The target is a bacterial Roadblock/LC7 domain-containing protein, with this sequence: MTFLVFLAYYFIMPFEKLLKDLVEKIDAKGAILLDWEGESVVHYGTIDEYDLKVLGAYQVIILNHFKNVRNRDNIKYFQMKFSDSVIQFLPINNDYYVFLFFQNKESAPRAFHNLQQVVDVFAREIA

The site is formed mainly by helices near the two ends of its chain, where hydrophobic side chains lie among charged ones. The binder is a nanobody, which starts as: QVQLVESGGGLVQPGRSLRLSCAASGYLAEYRGKAWYRQAPGKQRELVASIKLTGKTKYADSVKGRFTISRDNGKNTVYLQMNSLKPEDTAVYYCNVVGEDYWGQGTQVTVSS

Predicted complex (target, then binder):
């Protein structure tokens, strides 16, 4: 095992497994950890990889447009409901975000609860 | 909810070794960073060593080079290998989820002649 493969295994694989466990627990279609530029760090799901990454990147763009909102509060998260799906998008910190995509809209409160706990793990473990 | 159970403490002579274990269970327990703290009588609880999910470790200056924190491949058990033990290492050792109020009951380590 090369040094680079060793580093990727130690850093990337545990976070990918955490996303896998989240996706499977709530029967979601995909989840992705994004950096501040909207680039994928790790992802997991049954949804097409390209579609998941594009959806995630657009959420970072949407959030950046709200940076100039004149409200006193920062955006803590947002959710979008579509005809057949839901997305939930949570900042971890200034540098990372988690995006969750699922289709059972009645699962939204349970999905959000589990997503918050996963975000807490990322926040503590990435830094 | 995470539960932590420490084991491996005991009475040992100076210069000897002990290995402490922390068995973790509960939701997302395997993904949470773990730490060993110790508390000697009359003193505040102090960090001994920590290990993050990424494998990044930290050690108190007083134990560097003598103690090693690690975890198993399943990541449900965290270890503290304590070599070259000194009387000042005598304390109750606690396992903790880093940054959380999840603690074990502690295991006594006594180092004396």
């Amino acid at each position: 095992m090369t040094f680079l493969v060793f580093l990727a295994y130690y850093f990337i694989m545990p976070f990918e497994k955490l996303l896998k466990d989240l996706v499977e627990k709530i029967d979601a279609k995909g989840a992705i950890l994004l950096d501040w530029e909207g680039e994928s760090v790790v992802h997991y799901g049954t949804i097409d990889e390209y579609d998941l990454k594009v959806l995630g990147a657009y959420q970072v763009i949407i959030l950046n447009h709200f940076k100039n909102v004149r409200n006193r509060d920062n955006i803590k998260y947002f959710q979008m409901k579509f005809s057949d799906s839901v997305i939930q998008f949570l900042p971890i910190n200034n540098d990372y975000y988690v995006f969750l995509f699922f289709q059972n809209k009645e699962s939204a409160p349970r999905a959000f609860h589990n997503l918050q706990q996963v975000v807490d793990v990322f926040a503590r473990e990435i830094a | 909810q995470v539960q932590l159970v420490e084991s491996g403490g005991g009475l040992v002579q100076p210069g000897r070794s002990l290995r402490l274990s922390c068995a973790a269970s509960g939701y997302l327990a395997e993904y949470r960073g773990k730490a060993w703290y110790r508390q000697a009588p009359g003193k505040q609880r102090e960090l001994v060593a920590s290990i993050k999910l990424t494998g990044k470790t930290k050690y108190a200056d007083s134990v560097k080079g003598r103690f090693t924190i690690s975890r198993d491949n399943g990541k449900n058990t965290v270890y503290l290998q304590m070599n070259s033990l000194k009387p000042e290492d005598t304390a109750v050792y606690y396992c903790n989820v880093v940054g959380e109020d999840y603690w074990g009951q502690g295991t006594q380590v006594t180092v004396s002649s």

All structures and outcomes here are computed, so any change in binding is a prediction rather than a measurement. Numbering is sequential along each chain and follows no antibody scheme. Each mutant is built on and compared with the reference, the best design so far.

What does Leu28Ala do in the binder's CDR1 loop, where leucine rests against the target's Gln117, Val118 and Val121?

Prediction: The substitution is strongly disfavored by the calculation, and the nanobody can no longer be placed reliably. Alanine is probably too short to cover the two valines. The starting design remains the reference.

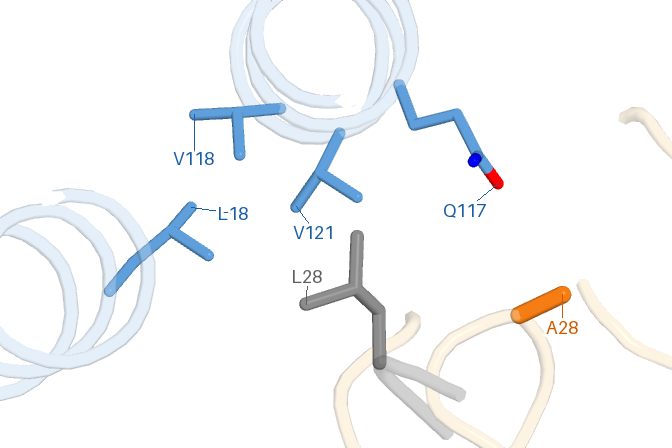
Leu28Ala is overlaid on the reference pose, with the old side chain gray, the new one orange, and target residues Leu18, Gln117, Val118 and Val121 blue. Only one of the repeated predictions is pictured each time, with dashes for its possible hydrogen bonds; the discussion ignores those that don't recur across predictions.

How do Leu53Ile and Gly55Phe in CDR2 fare with Glu100Asp in CDR3? Leu53 touches the target's Pro14, Phe15 and Glu125, and its backbone hydrogen-bonds to Glu125. Gly55 has no lasting contact, while Glu100 forms a salt bridge with target Arg124 but lies near the negative Asp120.

Prediction: This mutant ranks better and becomes the reference. Ile53 keeps leucine's contacts, Phe55 reaches target Tyr10, and Asp100 has no regular partner. The added aromatic packing or reduced repulsion may help, though no single substitution can be credited.

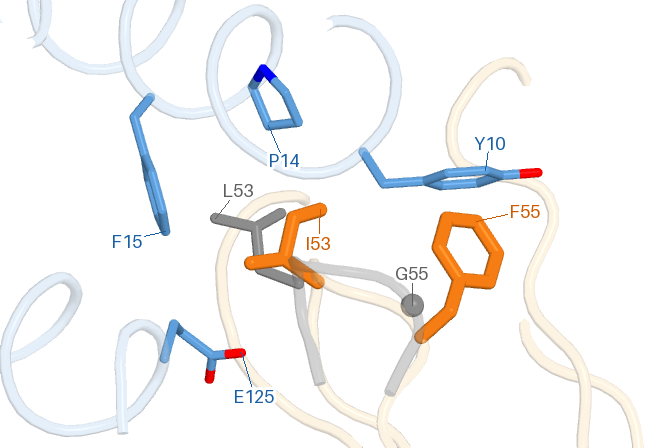
Leu53Ile and Gly55Phe are shown with target Tyr10, Pro14, Phe15 and Glu125.

What follows from Tyr27Ile, Thr54Leu and Phe55Ile together? In CDR1, Tyr27 lies against target Lys25 and Gln117 and hydrogen-bonds to Asn114. In CDR2, Thr54 meets target Phe15, and Phe55 meets Tyr10.

Prediction: The combination is predicted to be very harmful, and no dependable binding arrangement emerges. Losing two aromatic rings may remove support from both loops at once.

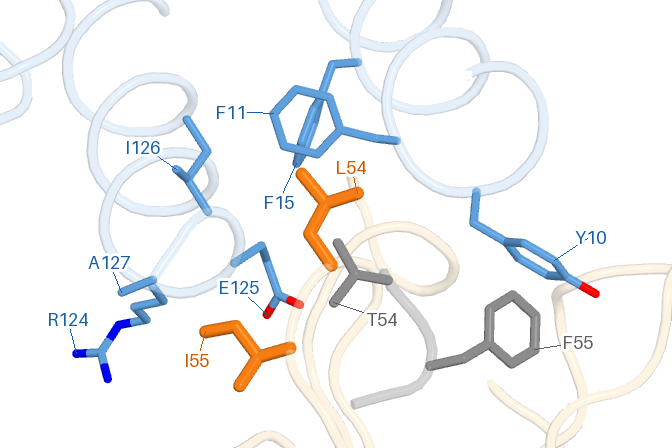
Thr54Leu and Phe55Ile are overlaid on the reference pose near target Tyr10, Phe11 and Phe15.

What about Tyr27Thr, Gly33Gln and Lys52Arg? Besides Tyr27's contacts with target Lys25, Asn114 and Gln117, these involve the hydrogen bond from Gly33's backbone in CDR1 to target Glu125. Lys52 in CDR2 also touches Glu125 and bonds to the target backbone at Arg124 and Ala127.

Prediction: The mutant ranks far worse, with its position on the target uncertain. Glutamine may crowd the close approach that glycine allows, but the other substitutions could matter as much.

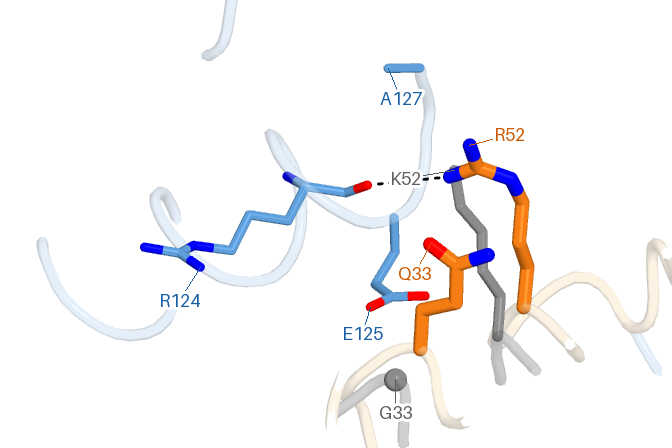
Lys52Arg and Gly33Gln appear beside target Arg124, Glu125 and Ala127.

What happens with Tyr31Lys and Phe55Tyr? Tyr31 in CDR1 nestles against target Lys17, Leu18 and Asp21, hydrogen-bonding to Asp21 and to both the side chain and backbone of Lys17. Phe55 contacts target Tyr10.

Prediction: The pair is predicted to weaken binding greatly and yields no trustworthy complex. Lysine might pair with Asp21, but it lacks the ring and would bring positive charge near Lys17, which plausibly contributes.

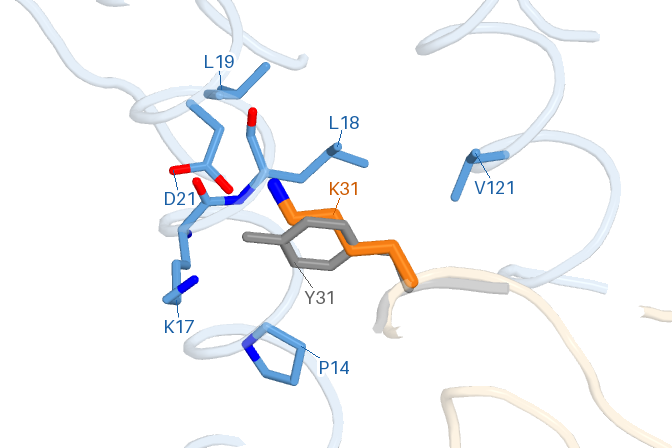
Tyr31Lys is overlaid on the reference pose among target Lys17, Leu18 and Asp21.

How does Tyr31Gln fare with Gly99Arg? Tyr31 engages target Lys17, Leu18 and Asp21, whereas Gly99 in CDR3 only grazes Arg124.

Prediction: The calculation strongly disfavors this mutant and cannot settle its placement. Glutamine can hydrogen-bond but probably cannot replace the ring's packing, and the new arginine may repel Arg124.

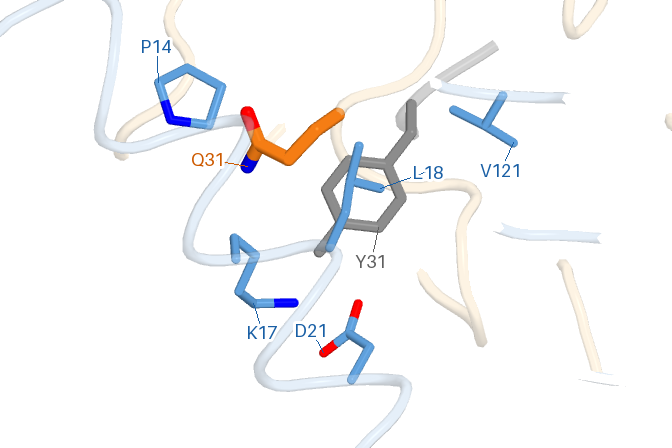
Tyr31Gln is shown with target Lys17, Leu18, Asp21 and Val121.

What is the effect of Ile53Met alone, where isoleucine sits against target Pro14, Phe15 and Glu125?

Prediction: It is predicted to be deleterious. Methionine keeps the same partners and the backbone hydrogen bond, and binder Leu28 regains a contact with target Val118, so the contacts do not explain the result. A more flexible side chain may cost more to hold still.

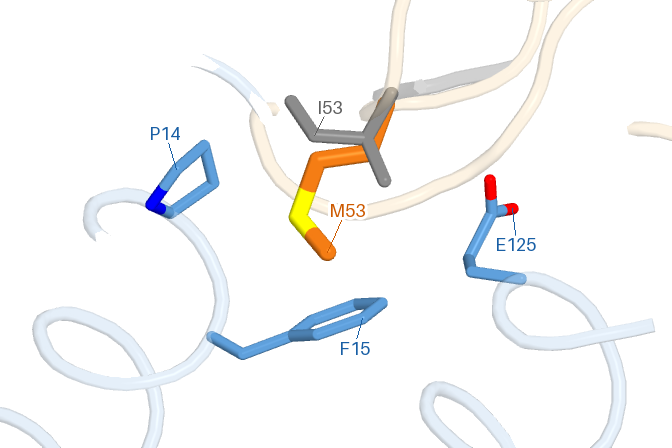
Ile53Met is drawn against target Pro14, Phe15 and Glu125.

What comes of Glu30His, Arg32Thr and Ile53Val? In CDR1, Glu30 forms a salt bridge with target Lys17 while lying near Asp21, and Arg32 is close to the similarly charged target Arg124. Ile53 touches Pro14, Phe15 and Glu125.

Prediction: Together they rank worse. His30 merely brushes Asp21, and Thr32 scarcely reaches target Val121 and Glu125. Val53 holds Phe15 and Glu125 but loses Pro14. The missing salt bridge is one possible cause.

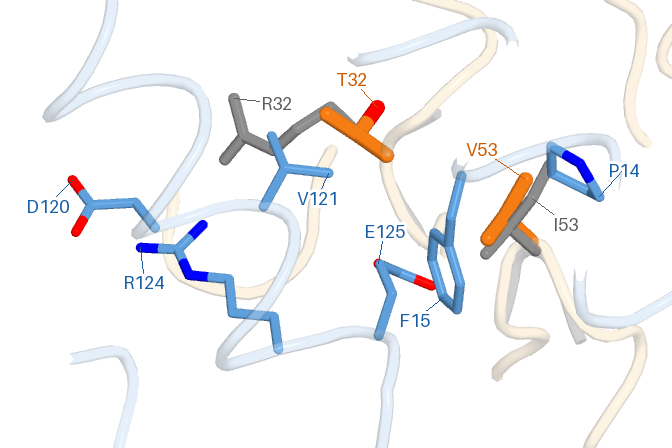
Ile53Val and Arg32Thr appear with target Pro14, Phe15, Val121, Arg124 and Glu125.

What do Gly33Trp and Gly99Val do? The first glycine bonds through its backbone to target Glu125, and the second lightly touches Arg124.

Prediction: Binding is predicted to weaken sharply, and no clear pose is found. There may be too little room for these side chains, or the loops may need backbone angles that glycine adopts most easily.

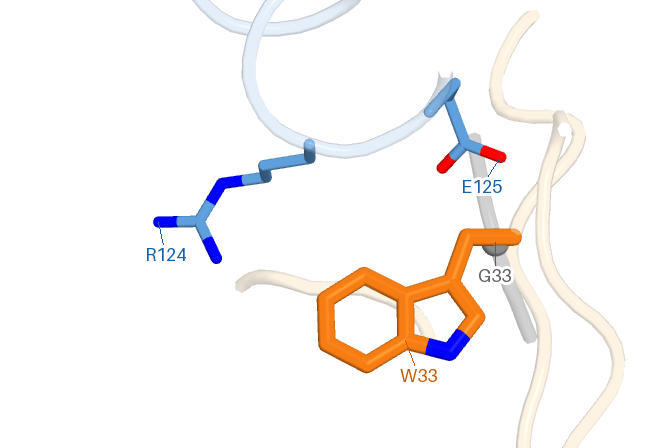
Gly33Trp is overlaid on the reference pose beside target Arg124 and Glu125.

How does Tyr27Leu fare alone, replacing the side chain that meets target Lys25, Asn114 and Gln117?

Prediction: It is disfavored by the calculation. Leu27 retains only a faint contact with Gln117, and binder Tyr31 loses its packing against target Asp21 and its bond to the Lys17 backbone. Tyr27 thus seems both to grip the target and to help position CDR1.

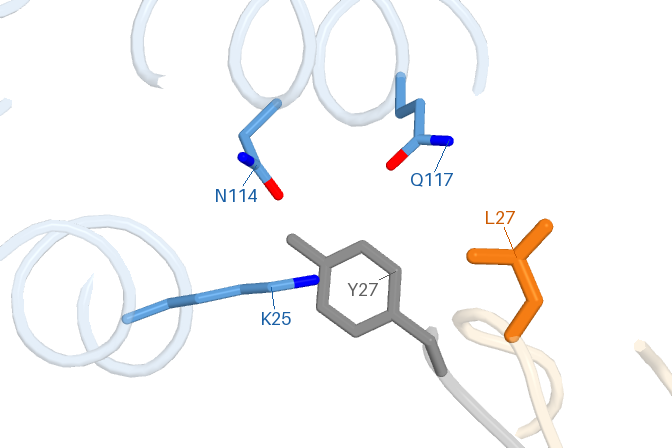
Tyr27Leu is shown with target Lys25, Asn114 and Gln117.

What results from Arg32Tyr with Ile53Arg? Arg32 lies near target Arg124, and Ile53 rests on Pro14, Phe15 and Glu125.

Prediction: This pair is predicted to be harmful. Tyr32 hydrogen-bonds to target Asp120 and lies against Val121 and Arg124, but Arg53 keeps only Glu125, and binder Phe55 loses target Tyr10. The lost hydrophobic packing in CDR2 probably outweighs the new contacts.

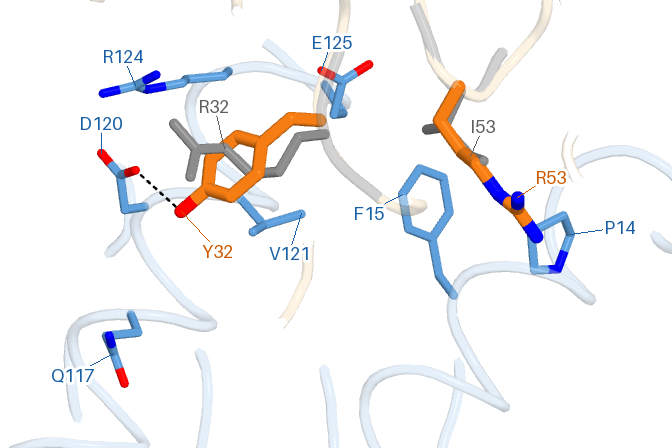
Arg32Tyr and Ile53Arg are drawn with target Pro14, Phe15, Asp120, Val121, Arg124 and Glu125.

What about Tyr31Leu, Lys52Tyr and Phe55Ile? On the target, Tyr31 contacts Lys17, Leu18 and Asp21, Lys52 bonds to the backbone of Arg124 and Ala127, and Phe55 touches Tyr10.

Prediction: The trio ranks far worse, leaving no reliable interface to inspect. Leucine cannot make Tyr31's side-chain hydrogen bonds, and tyrosine lacks Lys52's charged amine, so lost polar interactions are a reasonable guess.

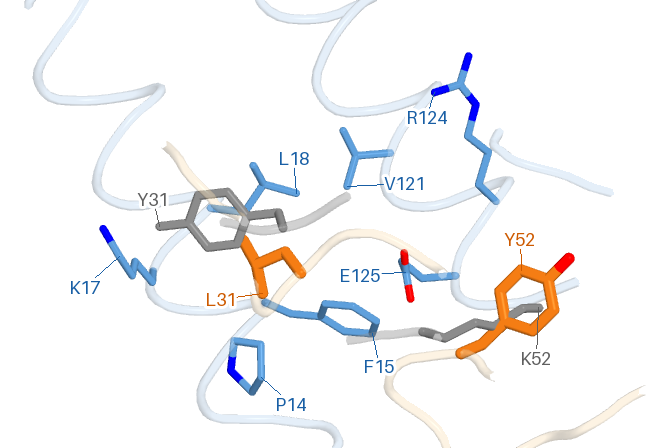
Tyr31Leu and Lys52Tyr appear near target Lys17, Leu18, Arg124 and Glu125.

What happens when Arg32Tyr accompanies Gly33Leu? Arg32 neighbors target Arg124, and Gly33 makes its backbone bond to Glu125.

Prediction: The mutant is predicted to be highly deleterious, with no convincing fit to the target. Since Tyr32 is accommodated in an earlier mutant, suspicion falls on the added bulk at position 33.

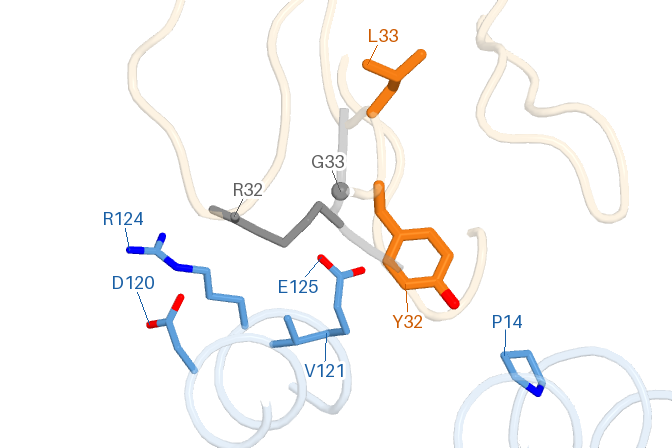
Arg32Tyr and Gly33Leu are overlaid on the reference pose near target Asp120, Val121, Arg124 and Glu125.

What does Phe55Asn do, where phenylalanine leans on target Tyr10?

Prediction: It ranks worse. Asn55 hardly reaches Tyr10, and a new salt bridge from binder Arg32 to target Asp120 does not make up the difference. A short polar side chain is probably a poor partner for the aromatic ring.

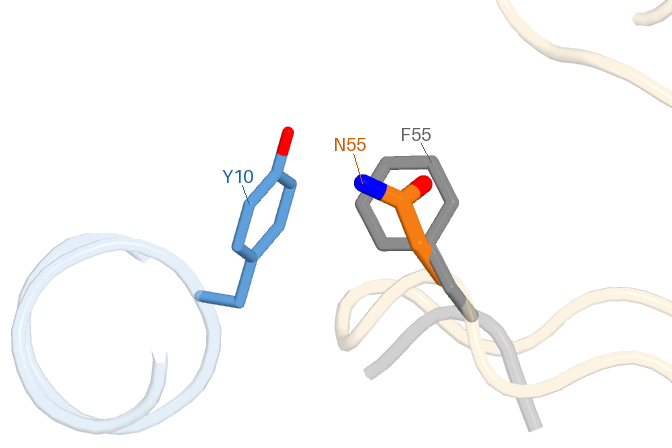
Phe55Asn is shown beside target Tyr10.

How does Ile53Val fare on its own, at the contact with target Pro14, Phe15 and Glu125?

Prediction: The substitution is predicted to be beneficial and joins the reference. Valine keeps all three partners and the backbone bond, so the contacts offer no explanation, though a compact branched side chain may fit more easily. The earlier loss with Val53 now points to Glu30His, Arg32Thr or both.

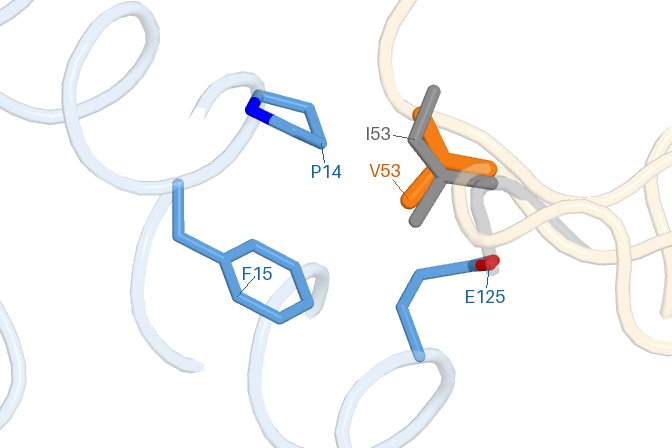
Ile53Val is drawn with target Pro14, Phe15 and Glu125.

What follows from Arg32Tyr with Phe55Met? Arg32 sits near the positive target Arg124, and Phe55 against Tyr10.

Prediction: The pair is predicted to strengthen binding, and both substitutions are kept. Tyr32 hydrogen-bonds to target Asp120 and presses against Val121 and Arg124, while Met55 maintains the Tyr10 contact. Binder Tyr31 also reaches Val121, and Asp100 gains a salt bridge with Arg124. Trading repulsion for packing at position 32 is a likely reason, although methionine's share cannot be separated.

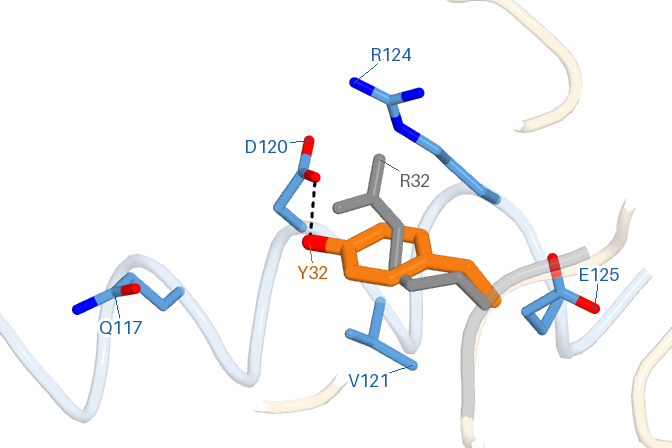
Arg32Tyr appears among target Gln117, Asp120, Val121, Arg124 and Glu125.

The best design overall carries Arg32Tyr, Leu53Val, Gly55Met and Glu100Asp. It ranks far better than the start, and its interface is predicted with moderate confidence. Its sequence is: QVQLVESGGGLVQPGRSLRLSCAASGYLAEYYGKAWYRQAPGKQRELVASIKVTMKTKYADSVKGRFTISRDNGKNTVYLQMNSLKPEDTAVYYCNVVGDDYWGQGTQVTVSS

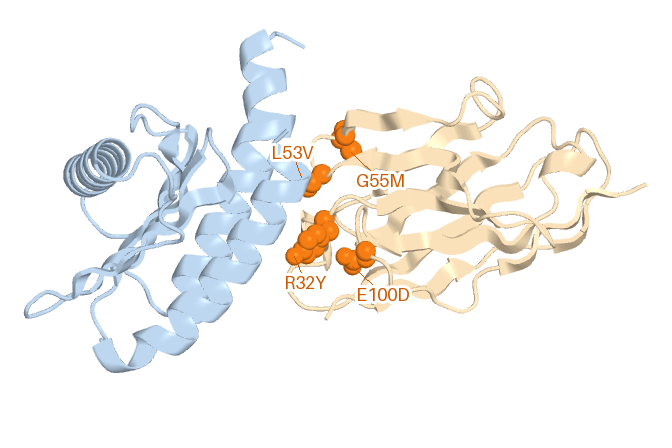
The whole final complex shows the target in pale blue and the binder in pale orange, with side chains that differ from the start as orange spheres.

What, then, does this target want from a binder?

In CDR1, the predictions favor tyrosines that both pack and hydrogen-bond: Tyr27 by target Lys25, Asn114 and Gln117, Tyr31 by Lys17, Leu18 and Asp21, and probably Tyr32 by Asp120, Val121 and Arg124. They also favor Leu28 over the target's Val118 and Val121, and Gly33 beside Glu125.

In CDR2, they favor a compact hydrophobic residue at 53 against target Phe15 and a sizeable nonpolar one, phenylalanine or methionine, at 55 against Tyr10. The binder's Glu30 and Asp100 pair with target Lys17 and Arg124, and its Lys52 bonds to the target backbone, though their individual worth is untested.

The predictions argue against shrinking Leu28, removing the ring at 27, or placing a long flexible residue at 53 or a short polar one at 55. Replacing Tyr31 or Gly33 also looks risky: every mutant that does so ranks far worse, although each carries other substitutions too.